Side-chain changes in a minibinder against a Peronosporaceae serine hydrolase domain-containing protein

The site on this serine hydrolase domain-containing protein from Peronosporaceae posed a mixed chemical problem: a binder had to cover aromatic and aliphatic loop residues while accommodating the positive charges beside them. All structures and binding changes described here were computed, and none was measured in the laboratory.

Target sequence: MTATRVLSRCTDRKLRLLCLHGMYQDAATFSAKTKPLRGATDVDLVFLDGPFTIVPPILARQSKRPSTSNVASSKAKRVRCAKKKTEFRAWWRPLGIHQEDASNLDGDRDVLINFLREKLDEVGDVDGVVGFSQGASLAAWMCSQQARAELQWSPKLAVLVGSYLGSPQYSLDSGVLPDIASLHVFGSNDYVIPASKSQQVVDIFKQEETIENRVLTSVHTQGHVIPKCDASRELFKSFLSLQQLRLLGKPSISSSTSSESSEREDLAPSEALASQRACVL

Starting binder, 65 residues: SAKERILERLERLIEALKEARARVERRVLRSGRLTERLEFEFAVLDNKISFLEEVKEELEEEEDE

The predicted pose of the binder on its target:
């Protein structure tokens, strides 16, 4: 008698999203930055620390000394939030002052791919990705056919904030998988990742879109950030709620008393609402 | 109250950091170039602001005694 599940599709679980911080950030910093995503929809956010520690370009590395203990020590316990000492992390080290040899970029890629495969296996049941800046560029690549082959997994949804086409090691040349729902958010006044670079990512995702309204775009004026205004919070909520329904079959509100939505015989001009989301100012 | 004084000091620190971040933004706009140094300066300031804003929100949510 095999222990076979009987109702494997009918689960009451949350959407589970890997959260990918920007360069020079870490999981704790990104947890603070994703607050607009947490309050609107019941999702499970899993924050990863990028595998590379980055030495600041001008600041000397202070963490090289392992000497943690000569201080009048430190109570045997440490307050975790007090450890704010330079968790500057990245998913890869771009060519520049942190990376002098292009052949090291392929090594960084191998490290990152192995890291992601391990984390996906450890976490289990990952439905999608949320990325900001470098993390959004990685998340975009994770939506590619190449990434699916290398990770043996692909996201079913992606939230990409300030994304761009990354280095050649993480290109979208293999194509984006067409069944992924994506929300692309960027600032018209983003001076770190110009809006035109984020638009290039959108255009590639749109080129592969086979189901209408699977690739949504929102442009804001708050610079290089995950936007926190009410309109953006509502957009994140609406997108994630739709994905909960699509992927898990759960409405965002389980009002058991009003179950009479079976009538449907007139086509209201609902295109105004859909195009309003697609044409966000 | 002590809580109100702490919140005021935290707000002033956050605003000072936002002003510093705005100065980095203006340097990028004037030069038309984002260097790795400026990107790092922005990231550090932005991370500090986000952390302090979270602390401020947590403090505001605690019940006032």
């Amino acid at each position: 008698m095999t222990a076979t599940r009987v109702l494997s599709r009918c689960t009451d679980r949350k959407l589970r999203l890997l959260c990918l911080h920007g360069m020079y950030q870490d999981a704790a910093t990104f947890s603070a930055k994703t607050k607009p995503l947490r309050g609107a929809t019941d999702v499970d956010l899993v924050f990863l620390d990028g595998p590379f520690t980055i030495v600041p370009p001008i600041l000397a590395r202070q963490s090289k000394r392992p000497s943690t203990s000569n201080v009048a020590s430190s109570k045997a316990k440490r307050v975790r939030c007090a450890k704010k000492k330079t968790e500057f992390r990245a998913w890869w080290r771009p060519l520049g002052i942190h990376q002098e040899d292009a052949s090291n970029l392929d090594g960084d890629r191998d490290v990152l791919i192995n890291f992601l495969r391990e984390k996906l296996d450890e976490v289990g049941d990952v439905d999608g990705v949320v990325g900001f800046s470098q993390g959004a560029s990685l998340a975009a690549w994770m939506c590619s056919q190449q990434a699916r082959a290398e990770l043996q997994w692909s996201p079913k949804l992606a939230v990409l904030v300030g994304s761009y086409l990354g280095s050649p090691q993480y290109s979208l040349d293999s194509g984006v998988l067409p069944d992924i729902a994506s929300l692309h958010v960027f600032g018209s006044n983003d001076y770190v990742i110009p809006a035109s670079k984020s638009q290039q990512v959108v255009d590639i995702f749109k080129q592969e879109e086979t189901i209408e309204n699977r690739v949504l775009t929102s442009v804001h004026t708050q610079g290089h950030v995950i936007p926190k205004c009410d309109a953006s919070r509502e957009l994140f909520k609406s997108f994630l709620s739709l994905q909960q329904l699509r992927l898990l079959g759960k409405p965002s509100i389980s009002s058991s008393t009003s179950s009479e939505s079976s009538e449907r015989e007139d086509l209201a001009p609902s295109e105004a609402l859909a195009s309003q989301r697609a044409c966000v100012l | 109250s002590a809580k109100e004084r702490i919140l005021e000091r935290l707000e002033r620190l956050i605003e000072a950091l936002k002003e510093a971040r705005a100065r980095v933004e203006r340097r990028v706009l004037r030069s038309g170039r984002l260097t790795e140094r400026l990107e790092f300066e922005f990231a550090v300031l932005d991370n500090k602001i986000s952390f302090l804003e979270e602390v401020k929100e947590e403090l505001e949510e605690e019940e006032d005694e």

The starting binder met the target mainly through its second helix, which ran from target Y24, P56, P57 and F88 to the lysines K33, K35 and K228. Its first helix and connecting loop lay against target Y191 and V192. Each mutant was compared with the parent sequence, meaning the best design up to that point. All changes refer to binder residues.

The F40Y/S50D mutant was predicted to be a weaker binder than the parent sequence and was not kept. In the second helix, F40 had packed against target Y24, P56, P57, L59 and F88, while S50 had hydrogen-bonded to target K33. The mutant could not be placed reliably. A hydroxyl may have suited the largely nonpolar pocket poorly, but the aspartate could also have been responsible.

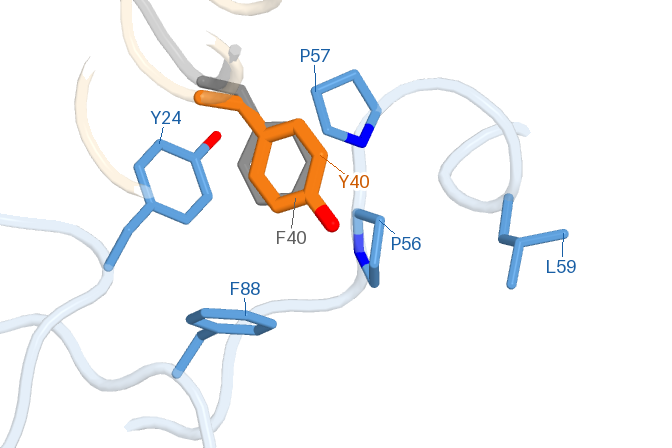
F40Y beside target Y24, P56, P57, L59 and F88, with the old side chain gray, the new one orange and target residues blue. The close-ups each come from a single predicted structure, whose polar contacts are dashed; some don't hold up in repeat predictions, and the text doesn't count them.

The L29K mutant was expected to bind more tightly than the parent sequence. Binder L29, in the first helix, had made no consistent target contact, whereas the lysine packed against target Y191 and hydrogen-bonded to it. A long aliphatic chain with a polar tip plausibly suited both the ring and the polar groups of tyrosine. L29K was carried forward.

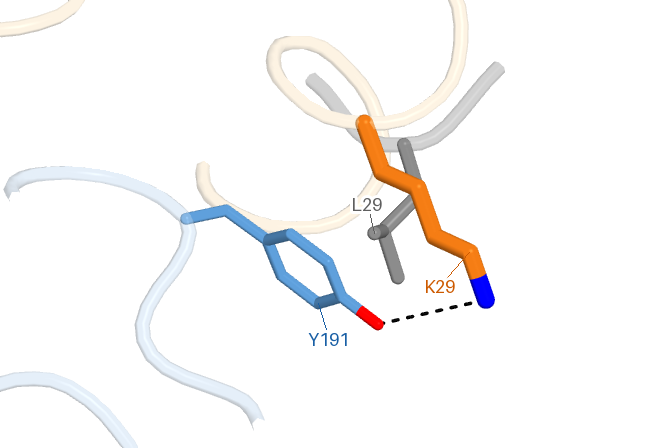
L29K beside target Y191.

With E36N and E54R, predicted binding fell sharply, and the parent sequence was retained. Binder E36 had hydrogen-bonded to the backbone of target G96 and I97, and binder E54 had packed on target A32. No dependable pose emerged. Asparagine may have been too short to reach the backbone, or arginine may have been repelled by nearby target lysines.

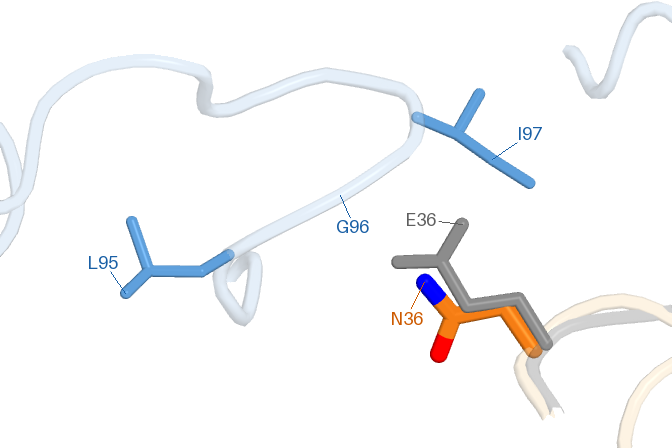
E36N overlaid on the earlier pose, with target L95, G96 and I97.

For E39F with S50G, the prediction was improved binding. In the second helix, E39 had packed only on target Y24, but phenylalanine also reached target M23 and V192, probably burying more nonpolar surface. Glycine gave up the serine's hydrogen bond to target K33 and merely grazed A32 and K33. Binder E25 gained contact with target V192 and a hydrogen bond to the H224 backbone, while binder R21 came near the like-charged target K33. Both changes were carried forward, their separate contributions unknown.

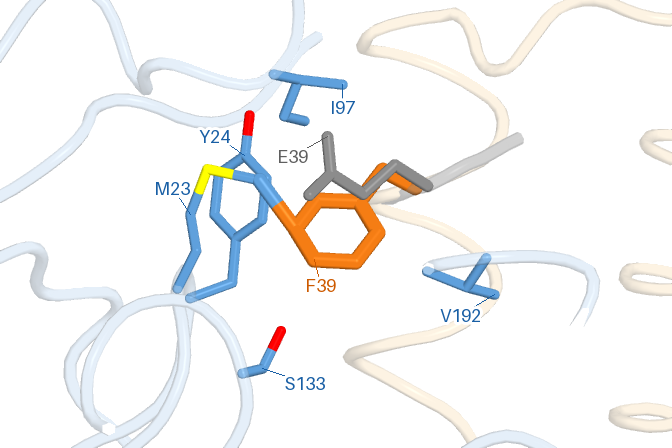
E39F among target M23, Y24, I97, S133 and V192.

When E25I and G50A were modeled, the complex was destabilized, so neither was kept. Isoleucine removed a charge near target D190 and packed on Y191, but lost the glutamate's contacts with V192 and the H224 backbone. Alanine packed on target K33. Binder E57 gained a salt bridge to target K35, while hydrogen bonds from binder D46 to target K33 and binder N47 to target Q25 disappeared. The lost hydrogen bonds may have outweighed the gains.

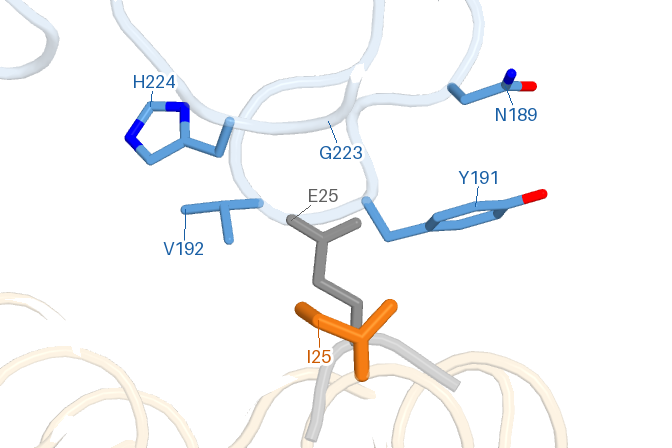
E25I beside target N189, Y191, V192, G223 and H224.

Our model suggested that L34M with F40I severely hindered recognition of the target, and the pair was discarded. L34, in the binder's loop, had rested on target V192, and F40 had filled the pocket at target Y24, P56, P57 and F88. The mutant's placement was uncertain. Both replacements were hydrophobic, so shape probably mattered; branched isoleucine, for example, could not offer a flat ring.

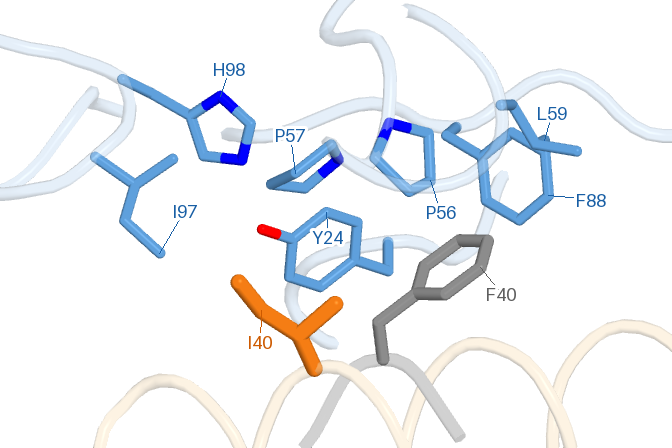
F40I among target Y24, P56, P57, L59, F88, I97 and H98.

The E25L/N47F mutant was predicted to be a much weaker binder than the parent sequence, which stayed in place. Leucine could not reproduce the hydrogen bond from binder E25 to the target H224 backbone. Binder N47 had hydrogen-bonded to target Q25 and the Y24 backbone and packed on T29, where phenylalanine may have been too bulky. Without a credible pose, the cause remained open.

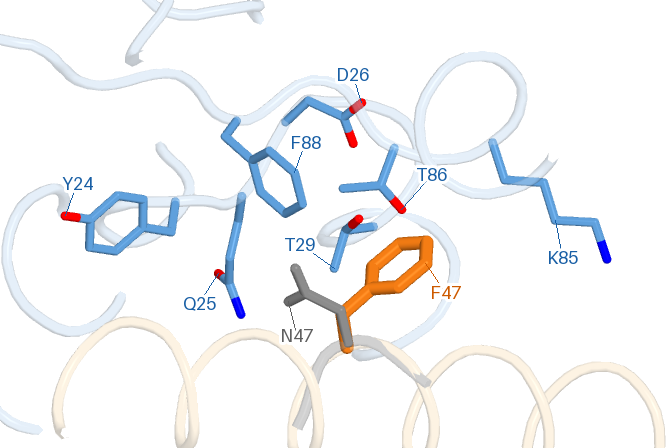
N47F overlaid on the earlier pose, with target Y24, Q25, D26, T29, K85, T86 and F88.

The F40M/D46Y mutant was expected to bind far less tightly than the parent sequence and was dropped. Methionine replaced the ring lying against target Y24 and F88 with a flexible chain. Tyrosine removed the carboxylate of binder D46, which had formed a salt bridge with target K33 and a hydrogen bond with target Q25. Either loss could explain why the model found no convincing complex.

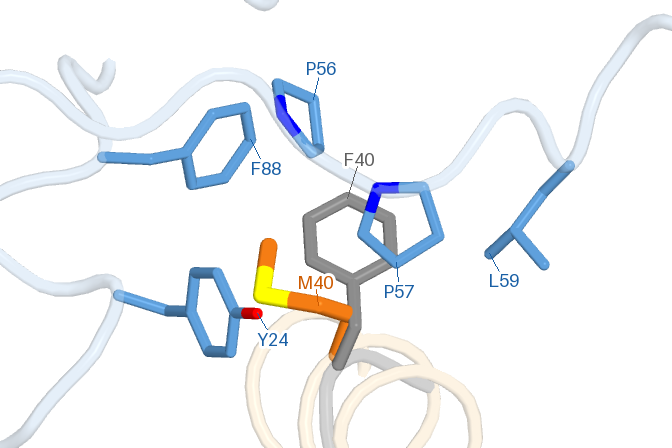
F40M overlaid on the earlier pose, with target Y24, P56, P57, L59 and F88.

With R21F alone, predicted binding dropped steeply, and the arginine was retained. R21, in the first helix, had been notable only for lying near the like-charged target K33, yet the mutant had no reliable pose. The contacts did not explain this result.

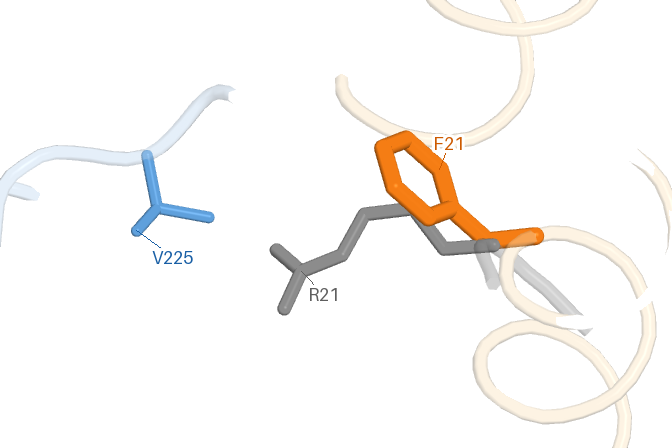
R21F near target V225.

For K29L with F39E, which restored the starting residues at both positions, the prediction was poorer binding. Leucine packed on target Y191 without the lysine's hydrogen bond, and glutamate kept target Y24 but lost M23 and V192. Binder E25 also lost its bond to the target H224 backbone. New contacts from binder E36 to target G96 and I97, and a salt bridge from binder E58 to target K35, apparently did not compensate. Binder K29 and F39 were retained.

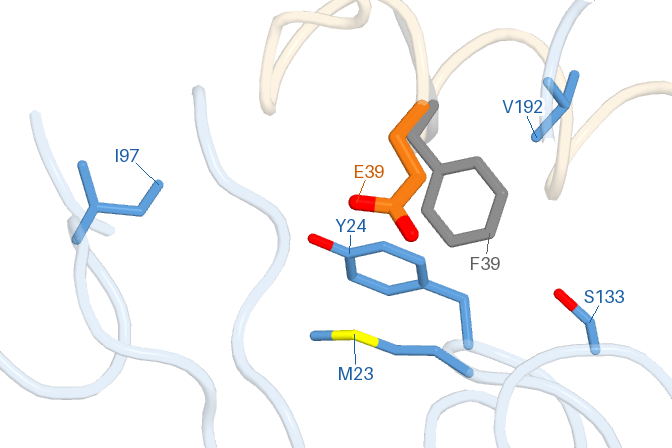
F39E among target M23, Y24, I97, S133 and V192.

When F42Y and E53D were modeled, the complex was strongly destabilized, leaving the parent sequence unchanged. In the second helix, F42 had packed on target V192 and H224, and E53 had formed a salt bridge with target K228. Although both changes were conservative, the mutant could not be positioned with confidence. The added hydroxyl may have lacked room, or the shorter acid may have fallen short of the lysine.

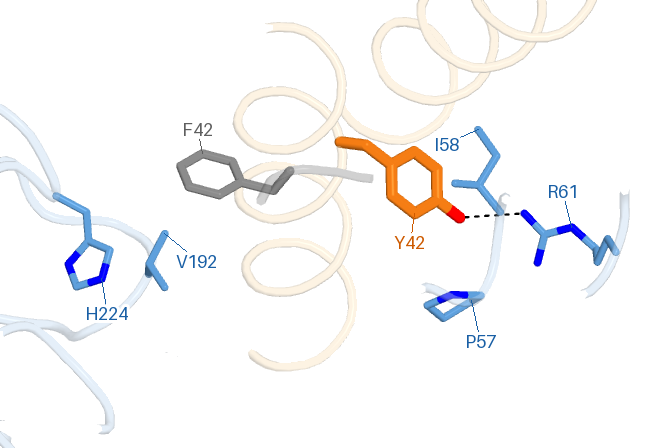
F42Y with target P57, I58, R61, V192 and H224.

Our model suggested that A43T with N47A enhanced recognition of the target. Threonine preserved the packing of binder A43 on target Y24 and added a backbone hydrogen bond with target Q25. Alanine at 47 kept contact with target T29 but surrendered the asparagine's hydrogen bonds. Binder V44 left target F88, binder D46 lost its backbone hydrogen bond with target K33, and binder R21 moved away from that lysine. The second helix may have settled more comfortably, although neither change could be credited alone. Both were carried forward.

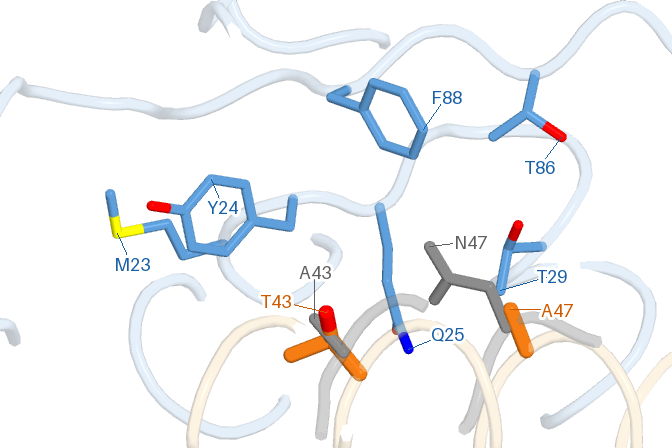
N47A and A43T among target M23, Y24, Q25, T29, T86 and F88.

The L34R mutant was predicted to be a far weaker binder than the parent sequence and was set aside. Leucine had packed on target V192, which arginine scarcely contacted. Binder K29 regained a hydrogen bond to target Y191, but binder T43 lost its bond with target Q25 and binder A47 left target T29. This single change suggested that nonpolar packing in the loop helped seat the second helix.

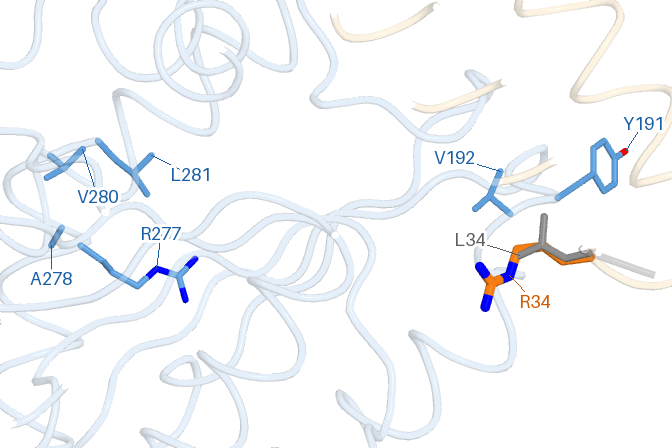
L34R with target Y191, V192, R277, A278, V280 and L281.

The R21F/F51L mutant was expected to bind much less tightly than the parent sequence and was not adopted. Binder R21 had only brushed target V225, while F51, in the second helix, had covered target A28, T29 and A32. The new pose was unreliable. Leucine may have covered that patch less well, but R21F alone had already caused a large predicted loss in an earlier parent sequence.

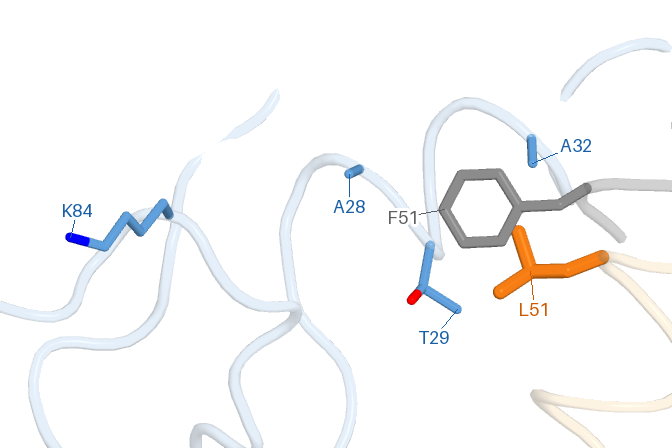
F51L beside target A28, T29, A32 and K84.

With F39Y and E57R, predicted binding declined greatly, and the parent sequence was kept. Binder F39 had packed on target M23, Y24 and V192, while binder E57 had packed on target K35 and formed a salt bridge with R233. No trustworthy pose remained. Charge reversal beside these basic residues was a plausible cause, as was placing a hydroxyl in a nonpolar contact.

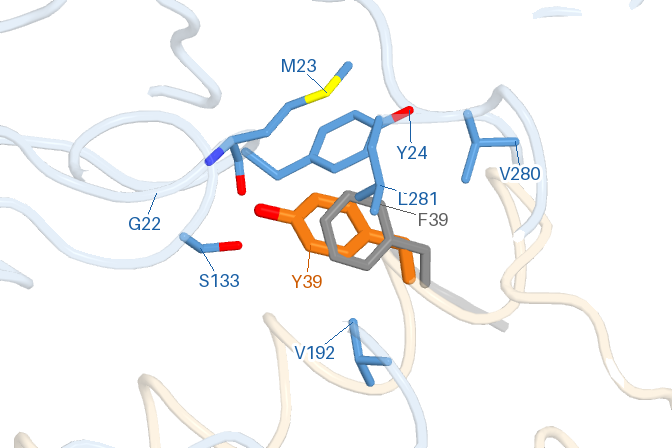
F39Y overlaid on the earlier pose, with target G22, M23, Y24, S133, V192, V280 and L281.

The best design overall carried L29K, E39F, A43T, N47A and S50G. It was predicted to bind far better than the starting binder, with a confidently modeled interface.

Final sequence: SAKERILERLERLIEALKEARARVERRVKRSGRLTERLFFEFTVLDAKIGFLEEVKEELEEEEDE

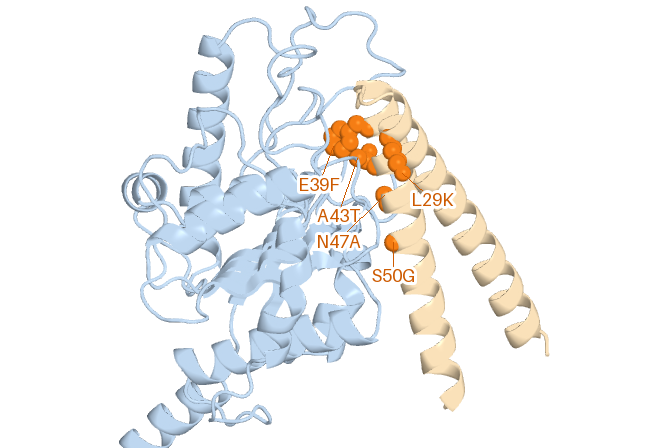
The final complex, with the target pale blue, the binder pale orange and side chains that differ from the start shown as orange spheres.

The predictions favored a nonpolar center: binder F39 on target M23, Y24 and V192, binder F40 in the pocket at target Y24, P56, P57 and F88, and binder F42 and L34 on target V192. Binder F51 covered target A28, T29 and A32. Small residues at binder positions 43, 47 and 50 suited the stretch facing target Y24, T29 and K33, and lysine at binder position 29 suited target Y191. Around this center, the favored design paired binder D46, E53 and E57 with target K33, K228 and R233, respectively, while binder E25 and E36 supplied hydrogen bonds near target H224 and H98.

The clearest changes to avoid were L34R and R21F, each strongly disfavored on its own. The predictions also argued against replacing the interface phenylalanines, even with tyrosine, introducing bulk at binder position 47, and shortening, neutralizing or reversing the interface acids that made hydrogen bonds or salt bridges. That advice was less certain, because those changes were tested only in pairs.